# An antibody against SdhE, edit by edit

Our starting design was an antibody Fv that sat across a mostly helical face of its target, the FAD assembly factor SdhE from Alphaproteobacteria.

Target sequence: MKTIHKKLLYQSCYIGSKENDLIFGGFAKRYLQVLTQKELELYQDLLSHSDGDLYRWVTRAQPFPHKYQGRLSQLLIEYSLEIGVS

Starting design: VH: QVQLVQSGGEVKKPGASVKVSCKASGYTLTNYYTSWVRQAPGQGLEWMGWIDPNSDSEKYAQKVQGRVSMTIDTHTSTANMELRSLRSDDTAVYYCAKGKWGVSPGLPGIGIDVWGQGTTVTVSS VL: DVVMTQSPLSLPVTLGQPASISCRSSQSLVIGKNNYYLSWFQQRPGQSPRRLIYKGSNRDSGVPDRFSGSGSGTDFTLKISRVEAEDVGVYYCMQTFGAAYTFGGGTKVEIK

The two are predicted to dock like this:
């Protein structure tokens, strides 16, 4: 496992709220290996945002910022819907 | 109506390049990713890559990595695929195809939904 | 890359009889209950491919209900309950879990 994957997995599991740790941690465990290098960089950038922003985007209370809209955000939303967090 | 209309067929020699164009209508090209798929005579479908101009993201199939470039011209609503250093085994029908990424439950997932009519590229000496 | 293995390669069928096409992936294409990264396409002779099924089992708009998709994990099936003349063609599965998409090798359905 690449160093970047280990770092992102750890960060994803410890976002700071129970809901976000579940969503992003579960996502990282299942999807990091299928992301392109550009998508990994985009995901790393996404994780720099606040708990509140991340939660509102992934649960679709607000749309993702335009720069994140694409395959990465689609996969995140699909995983969030699967585990029933809204 | 969603439509993808491709450029006409081409005959090329080995070592040359080809550019296949795909004009989109009935949707905003930058809101979707575009895939390219080819099919050699009598063979199955082979995915070549996708490009998403919205996130400035692309992925190419390993077999064509380094020889292929995919671009979007938003002014003309046209997707382009260029394949360089052509070989005889690049003879195929080349398709562009529309994909959707959506954020709503129940929508089709990541994938390919609408295809162009195909462009025949023949590579012979 | 995810490898897709499709069988049979050729499927002669009597008009009105069922047909079943198998697709197997080298890794699971299913996350949870609802996230299926598998689609099915039909290519009639001389035509571009057309999507039939998305997310494993959902029929695309305008696809007859005689077509159904099923399966989970690494094993997926496309069924045609009663084959009609217009069903002649080649059928492909495709995975989209990986960033690089891959098709199965195709199954040619023909009327015997």
């Amino acid at each position: 496992m690449k160093t970047i994957h280990k770092k992102l997995l750890y960060q994803s599991c410890y976002i700071g709220s129970k809901e976000n740790d579940l969503i992003f941690g579960g996502f990282a465990k299942r999807y990091l290996q299928v992301l392109t290098q550009k998508e990994l960089e985009l995901y790393q950038d996404l994780l720099s945002h606040s708990d509140g922003d991340l939660y509102r985007w992934v649960t679709r209370a607000q749309p993702f910022p335009h720069k994140y809209q694409g395959r990465l955000s689609q996969l995140l939303i699909e995983y969030s819907l699967e585990i029933g967090v809204s | 109506q969603v439509q993808l209309v491709q450029s006409g067929g081409e005959v090329k020699k080995p070592g040359a390049s080809v550019k296949v164009s795909c004009k989109a209508s009935g949707y905003t090209l930058t809101n979707y990713y575009t895939s390219w798929v080819r099919q050699a005579p009598g063979q199955g479908l082979e995915w070549m890559g996708w490009i998403d101009p919205n996130s400035d993201s692309e992925k190419y199939a390993q077999k064509v990595q380094g020889r292929v470039s995919m671009t979007i011209d938003t002014h003309t609503s046209t997707a382009n695929m260029e394949l360089r250093s052509l070989r005889s085994d690049d003879t195929a029908v080349y398709y562009c195809a529309k994909g959707k990424w959506g954020v709503s439950p129940g929508l089709p997932g990541i994938g390919i939904d609408v295809w162009g009519q195909g462009t025949t590229v023949t590579v012979s000496s | 890359d995810v490898v897709m293995t499709q069988s049979p390669l050729s499927l002669p069928v009597t008009l009105g009889q069922p047909a079943s096409i198998s697709c197997r992936s080298s890794q699971s294409l299913v996350i949870g209950k609802n996230n299926y990264y598998l689609s099915w396409f039909q290519q009639r002779p001389g035509q571009s491919p057309r999507r039939l099924i998305y997310k494993g089992s959902n029929r695309d708009s305008g696809v007859p209900d005689r077509f159904s998709g099923s399966g989970s994990g690494t094993d997926f099936t496309l069924k045609i309950s009663r084959v009609e003349a217009e069903d002649v063609g080649v059928y492909y599965c495709m995975q989209t879990f990986g960033a690089a998409y891959t098709f199965g090798g195709g199954t040619k359905v023909e009327i015997k």

Every structure and binding outcome here was computed, not measured. Numbering runs sequentially along each chain. HC and LC mark the binder's heavy and light chains, and residues with neither label are the target's.

In CDR-H3, HC Trp101 lay against Gly70 and Gln74, and HC Ile110 against Leu75, while CDR-H2 reached His66, Gln69 and Lys38. LC Tyr37 and LC Phe97 gathered around Tyr31, and CDR-L1 hydrogen-bonded to Glu82.

## Around target Tyr31, Gln74 and Leu75

The first candidate, LC I31A, LC Y37A and LC G98E, was flagged as probably far looser in predicted binding than the start, which remained the incumbent. LC Ile31 had rested on Arg30, Tyr31 and Tyr79, and LC Tyr37 had hydrogen-bonded to Tyr31 and Glu78. The variant could not be placed reliably. Alanines plausibly left too little contact surface, though the glutamate may also have hurt.

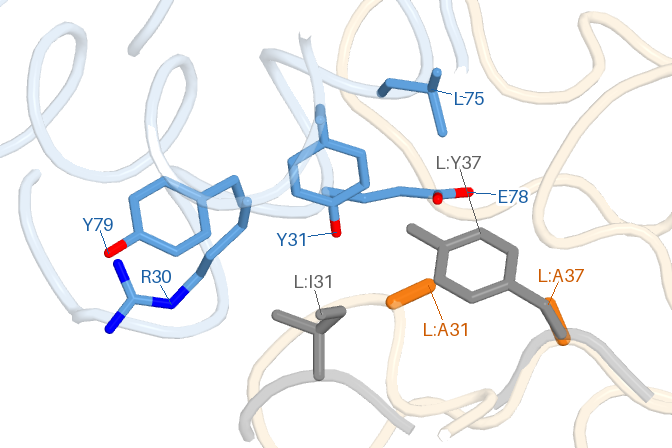
LC I31A and LC Y37A on the earlier pose near Tyr31, Leu75 and Glu78, with old side chains gray, new ones orange and target residues blue. Throughout, dashed lines are the polar contacts of just the one model drawn; some don't hold up in repeat predictions, and the text doesn't count them.

HC P108V was evaluated next, and the predicted call was neutral. Neither proline nor valine held a lasting target contact, so the incumbent stayed.

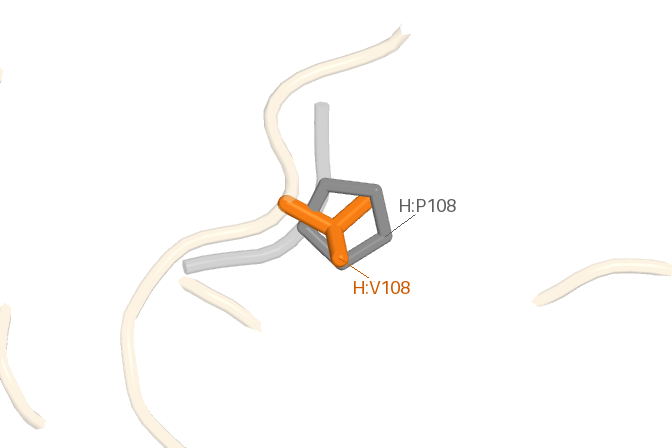
HC P108V, with no target residue close enough to draw.

HC G102P with LC Y37D rendered the binder far less potent in the prediction. The HC Gly102 backbone had bonded to Gln74, and now no dependable pose emerged. Proline restricts the backbone, and aspartate would replace an aromatic ring with a negative charge near Glu78. Either could have been responsible.

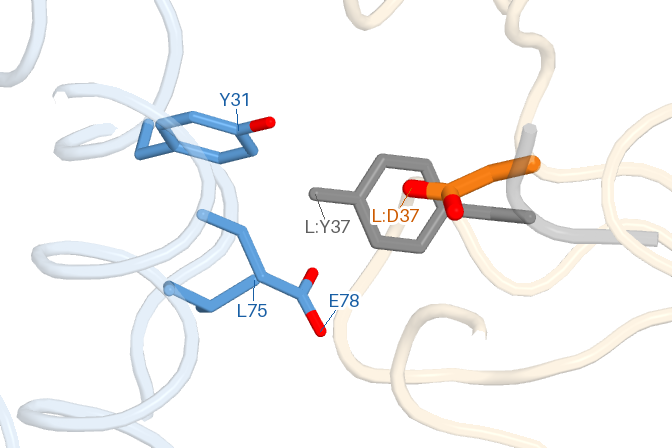
LC Y37D beside Tyr31, Leu75 and Glu78.

The outcome of HC I110L was a large predicted loss of binding. Isoleucine had leaned on Leu75, whereas leucine left the binding mode uncertain. The two are the same size, so shape probably mattered here.

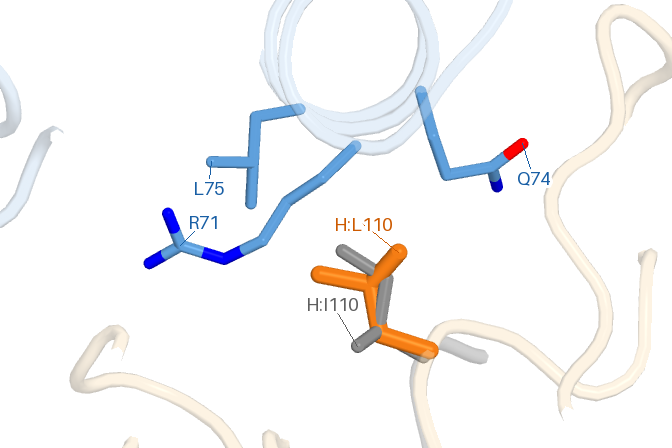
HC I110L beside Arg71, Gln74 and Leu75.

With HC G102D and HC P105G in place, predicted binding was stronger than the incumbent's, and both were kept. HC Asp102 retained the backbone bond to Gln74. HC Pro105 had pressed on Leu81, while its replacement only grazed Arg60 and Ile77. The loop may have settled differently, but this candidate could not separate the edits.

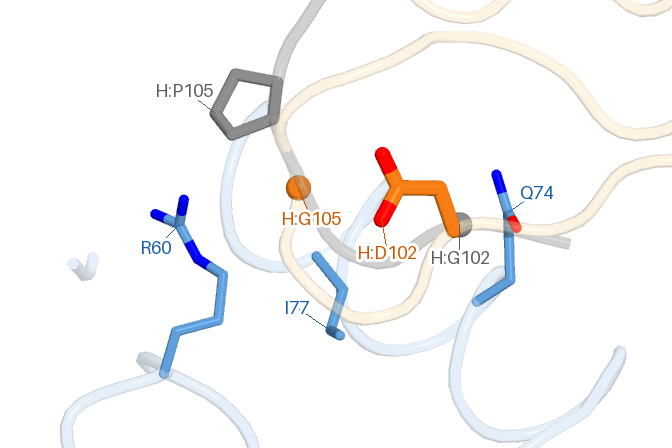
HC P105G and HC G102D near Arg60, Gln74 and Ile77, with the old binder laid onto the new pose.

## Target Arg30, Arg71 and Glu82

LC V30L was flagged as probably tighter in predicted binding and became the incumbent. Valine had made no consistent contact, but the leucine's backbone bonded to Arg30, as did that of LC Ser28. LC Ile31 traded packing on Arg30 and Tyr31 for a backbone bond to Tyr31 and contact with Glu78. Leucine apparently repositioned CDR-L1, outweighing a lost salt bridge between HC Glu58 and Lys38.

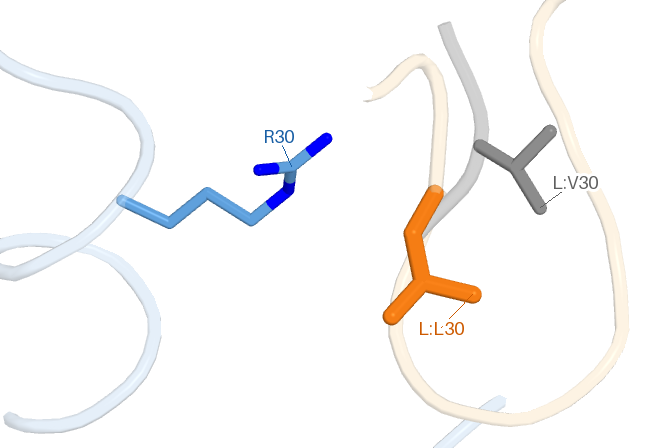
LC V30L beside Arg30.

HC Y33L and HC S55D were evaluated together, and the computed call was strongly unfavorable. HC Tyr33 had lain against Arg71 and bonded to its backbone, while HC Ser55 had only brushed Gln69. No trustworthy pose remained. Aromatic rings suit arginine's flat charged group, so losing the tyrosine was a plausible, unproven cause.

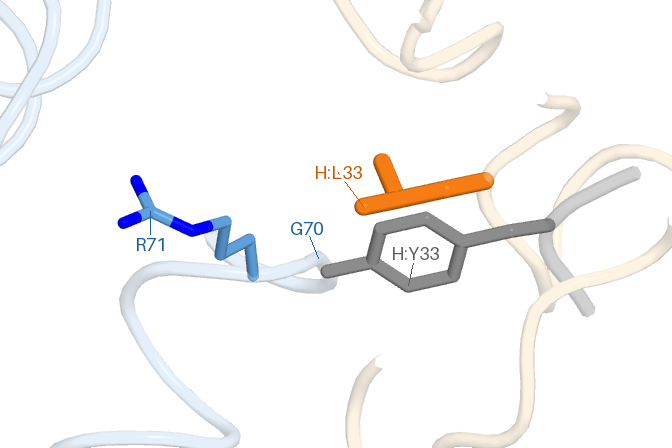
HC Y33L beside Gly70 and Arg71.

LC N34T rendered the binder more potent in the model and was carried forward. Both residues bonded to Glu82 through the backbone, but LC Tyr37 now also packed against Glu78. Perhaps the branched threonine steadied the loop.

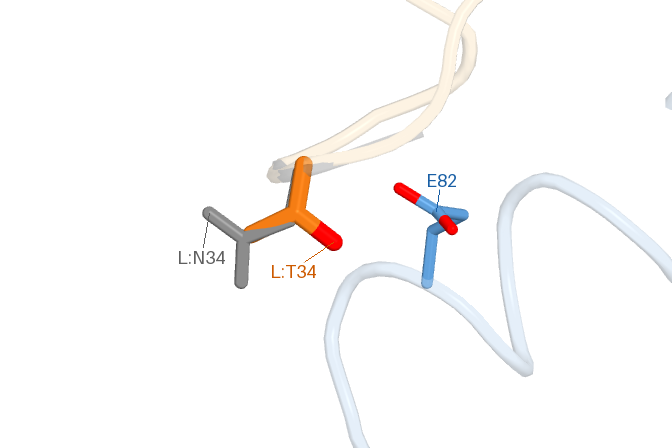
LC N34T beside Glu82.

The outcome of LC G32N was a large loss of modelled binding. Glycine had skimmed Tyr79 and Glu82, and asparagine settled against Glu82. Despite some gains elsewhere, the backbone bonds from LC Ile31 to Tyr31 and from LC Lys33 to Glu82 disappeared. This turn probably needed glycine's small size or flexibility.

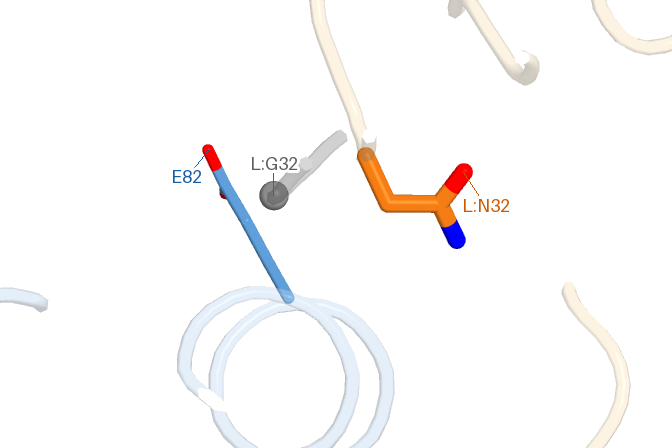
LC G32N beside Glu82, with the old binder laid onto the new pose.

## The target surface from Arg60 to Gln74

With HC D102G in place, predicted binding was far weaker than the incumbent's. Aspartate had by then only brushed Gln74, and glycine held no stable contact. This reversion showed that the aspartate mattered in this background, although the contacts did not explain why.

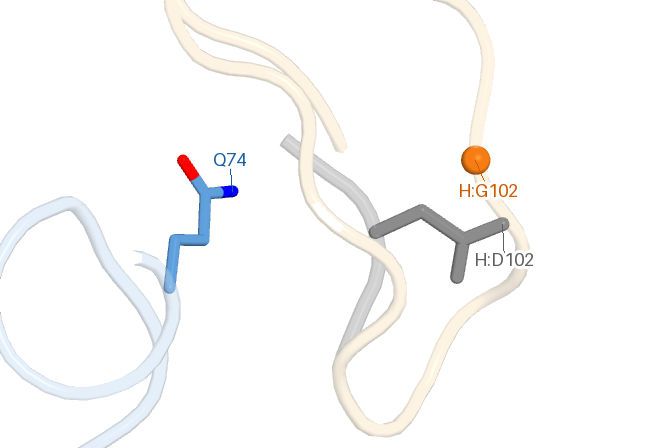
HC D102G beside Gln74.

The candidate carrying HC N54H, HC K100S and HC P108K was flagged as probably tighter in the prediction, and all three edits were adopted. HC Asn54 had bonded to and packed against His66. Histidine bonded to that residue's backbone and also lay against Gln69. HC position 100 made no lasting contact either way, and HC Lys108 scarcely reached Glu78, where proline had by then been packing. New backbone bonds joined HC Val103 to Gly70 and HC Gly106 to Gln74. Both loops may have fitted better, but no single edit could take the credit.

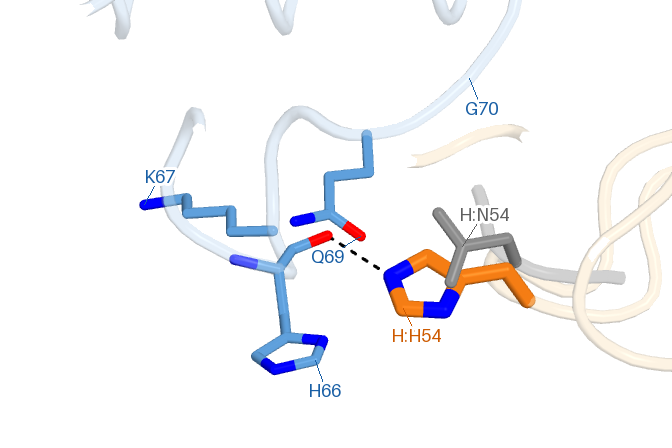
HC N54H among His66, Lys67, Gln69 and Gly70.

HC S104R was evaluated, and the predicted call was neutral, so serine stayed. Arginine lay against Gln69, which serine had hardly met, but the bonds from HC His54 to His66 and HC Val103 to Gly70 were lost. Gain and loss may have cancelled.

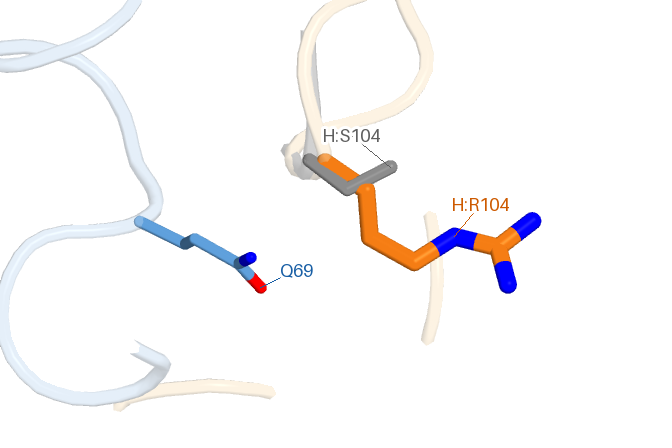
HC S104R beside Gln69.

HC G106L rendered the binder less potent in the model. Leucine gained contact with Arg60 but gave up glycine's backbone bond to Gln74, and CDR-H2 lost its bonds to His66 and Lys38. The added bulk seemingly shifted the heavy chain, and a new bond from LC Gly32 to Glu82 did not compensate.

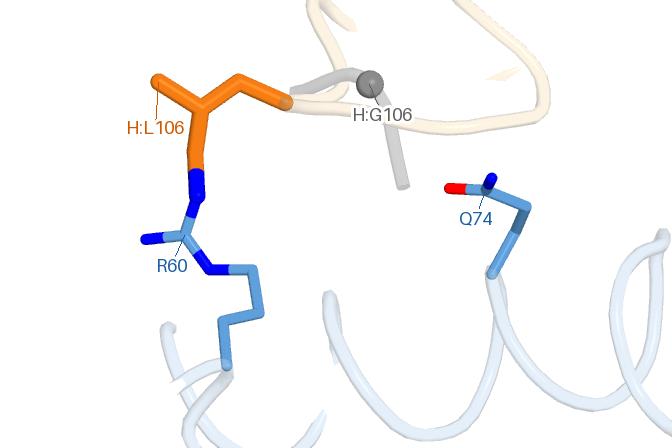
HC G106L beside Arg60 and Gln74.

## Target Glu78 and Arg30

The outcome of HC D56E, HC G109R and LC L30Q was a large predicted loss of binding. The original residues had made backbone bonds to Lys38, Glu78 and Arg30, respectively, and the variant found no convincing placement. Arginine might seem a natural partner for Glu78, but it may have lacked room, and the other edits were suspects too.

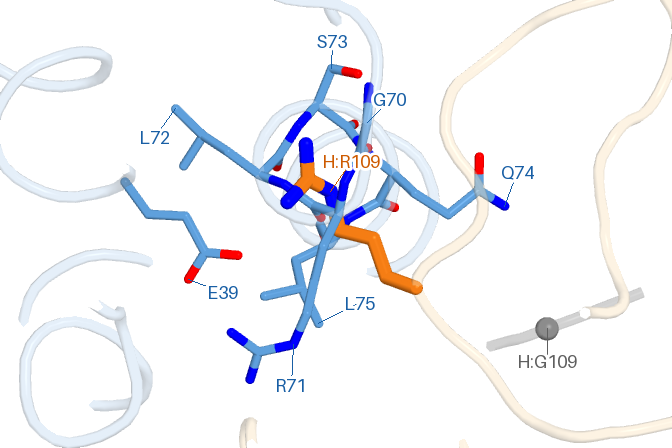
HC G109R on the earlier pose, near Glu39 and the stretch from Gly70 to Leu75.

With LC L30M in place, computed binding was weaker than the incumbent's. The backbone bond to Arg30 survived, and neighbors gained some packing, but LC Ile31, LC Lys33 and HC His54 lost hydrogen bonds. Flexible methionine perhaps supported the loop less well than leucine.

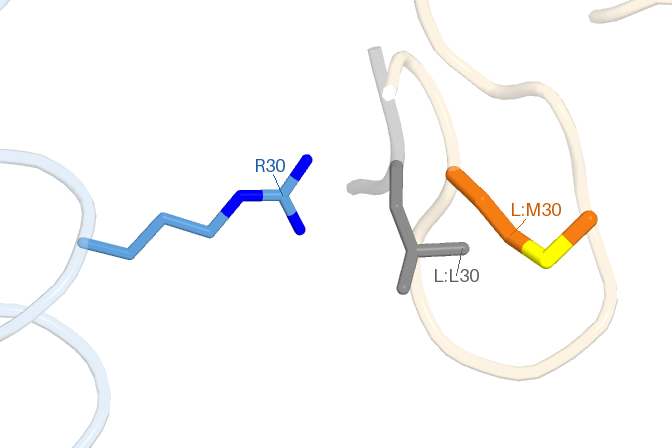
LC L30M beside Arg30.

HC G105R, HC G109Y and LC L29G together were flagged as probably far looser in predicted binding. HC Gly109 had bonded to Glu78, while the other two had made only glancing contacts. Afterward, the pose was unresolved. Crowding in CDR-H3 or lost support in CDR-L1 could have been the reason.

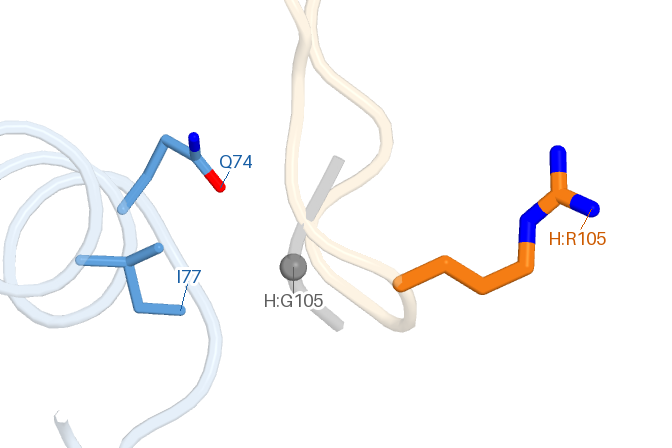
HC G105R beside Gln74 and Ile77.

LC L30I was evaluated, and the predicted call was strongly unfavorable. The bond to Arg30 persisted, but LC Tyr37 switched its hydrogen bond from Glu78 to Tyr31, and HC Val103 let go of Gly70. Isoleucine, like the original valine, branches next to the backbone, which may have suited this loop poorly.

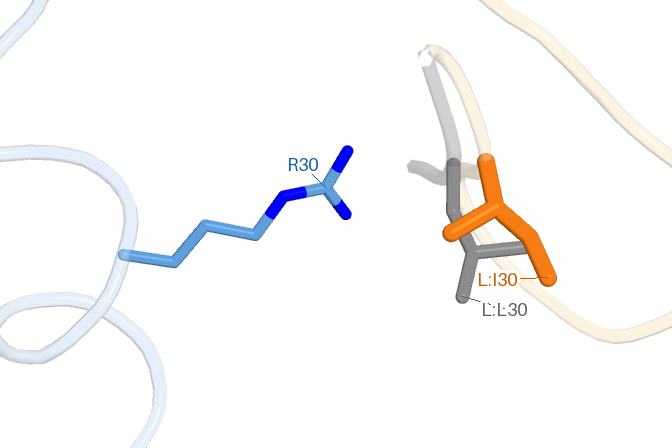
LC L30I beside Arg30.

## The whole interface

The best design was the incumbent carrying HC N54H, K100S, G102D, P105G and P108K, with LC V30L and N34T. Its predicted binding was far better than the start's, and its interface was confidently modelled.

Final design: VH: QVQLVQSGGEVKKPGASVKVSCKASGYTLTNYYTSWVRQAPGQGLEWMGWIDPHSDSEKYAQKVQGRVSMTIDTHTSTANMELRSLRSDDTAVYYCAKGSWDVSGGLKGIGIDVWGQGTTVTVSS VL: DVVMTQSPLSLPVTLGQPASISCRSSQSLLIGKTNYYLSWFQQRPGQSPRRLIYKGSNRDSGVPDRFSGSGSGTDFTLKISRVEAEDVGVYYCMQTFGAAYTFGGGTKVEIK

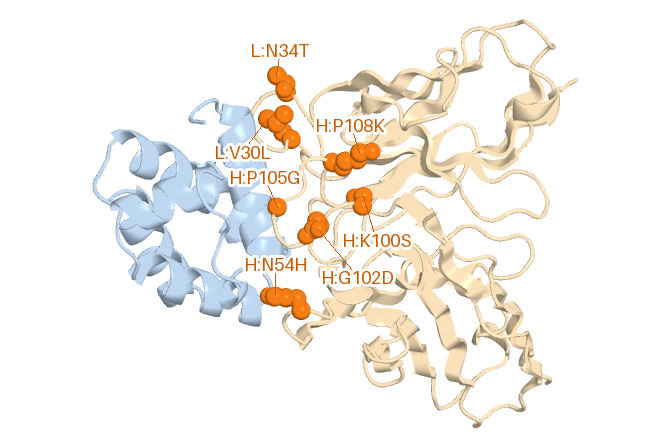
The final complex, with the target pale blue, the binder pale orange and side chains that differ from the start as orange spheres.

So what did SdhE want? The predictions favored aromatic and nonpolar side chains on its helices: HC Tyr33 and HC Trp101 at Gly70 and Arg71, HC Ile110 at Leu75, and LC Tyr37 and LC Phe97 at Tyr31. Around these, HC His54 met His66, and LC Lys55 formed a salt bridge with Glu78.

They also favored loops that offered their backbones to Arg30, Gly70, Gln74, Glu78 and Glu82. Single edits supported LC Leu30, LC Gly32, LC Thr34, HC Asp102 and HC Gly106, probably for the loop shapes they allowed.

They disfavored enlarging LC Gly32 or HC Gly106, exchanging leucine and isoleucine at LC Leu30 or HC Ile110, and combinations that removed an interface tyrosine. Extra side-chain contact did not improve predicted binding when it came at the expense of the loops' backbone hydrogen bonds.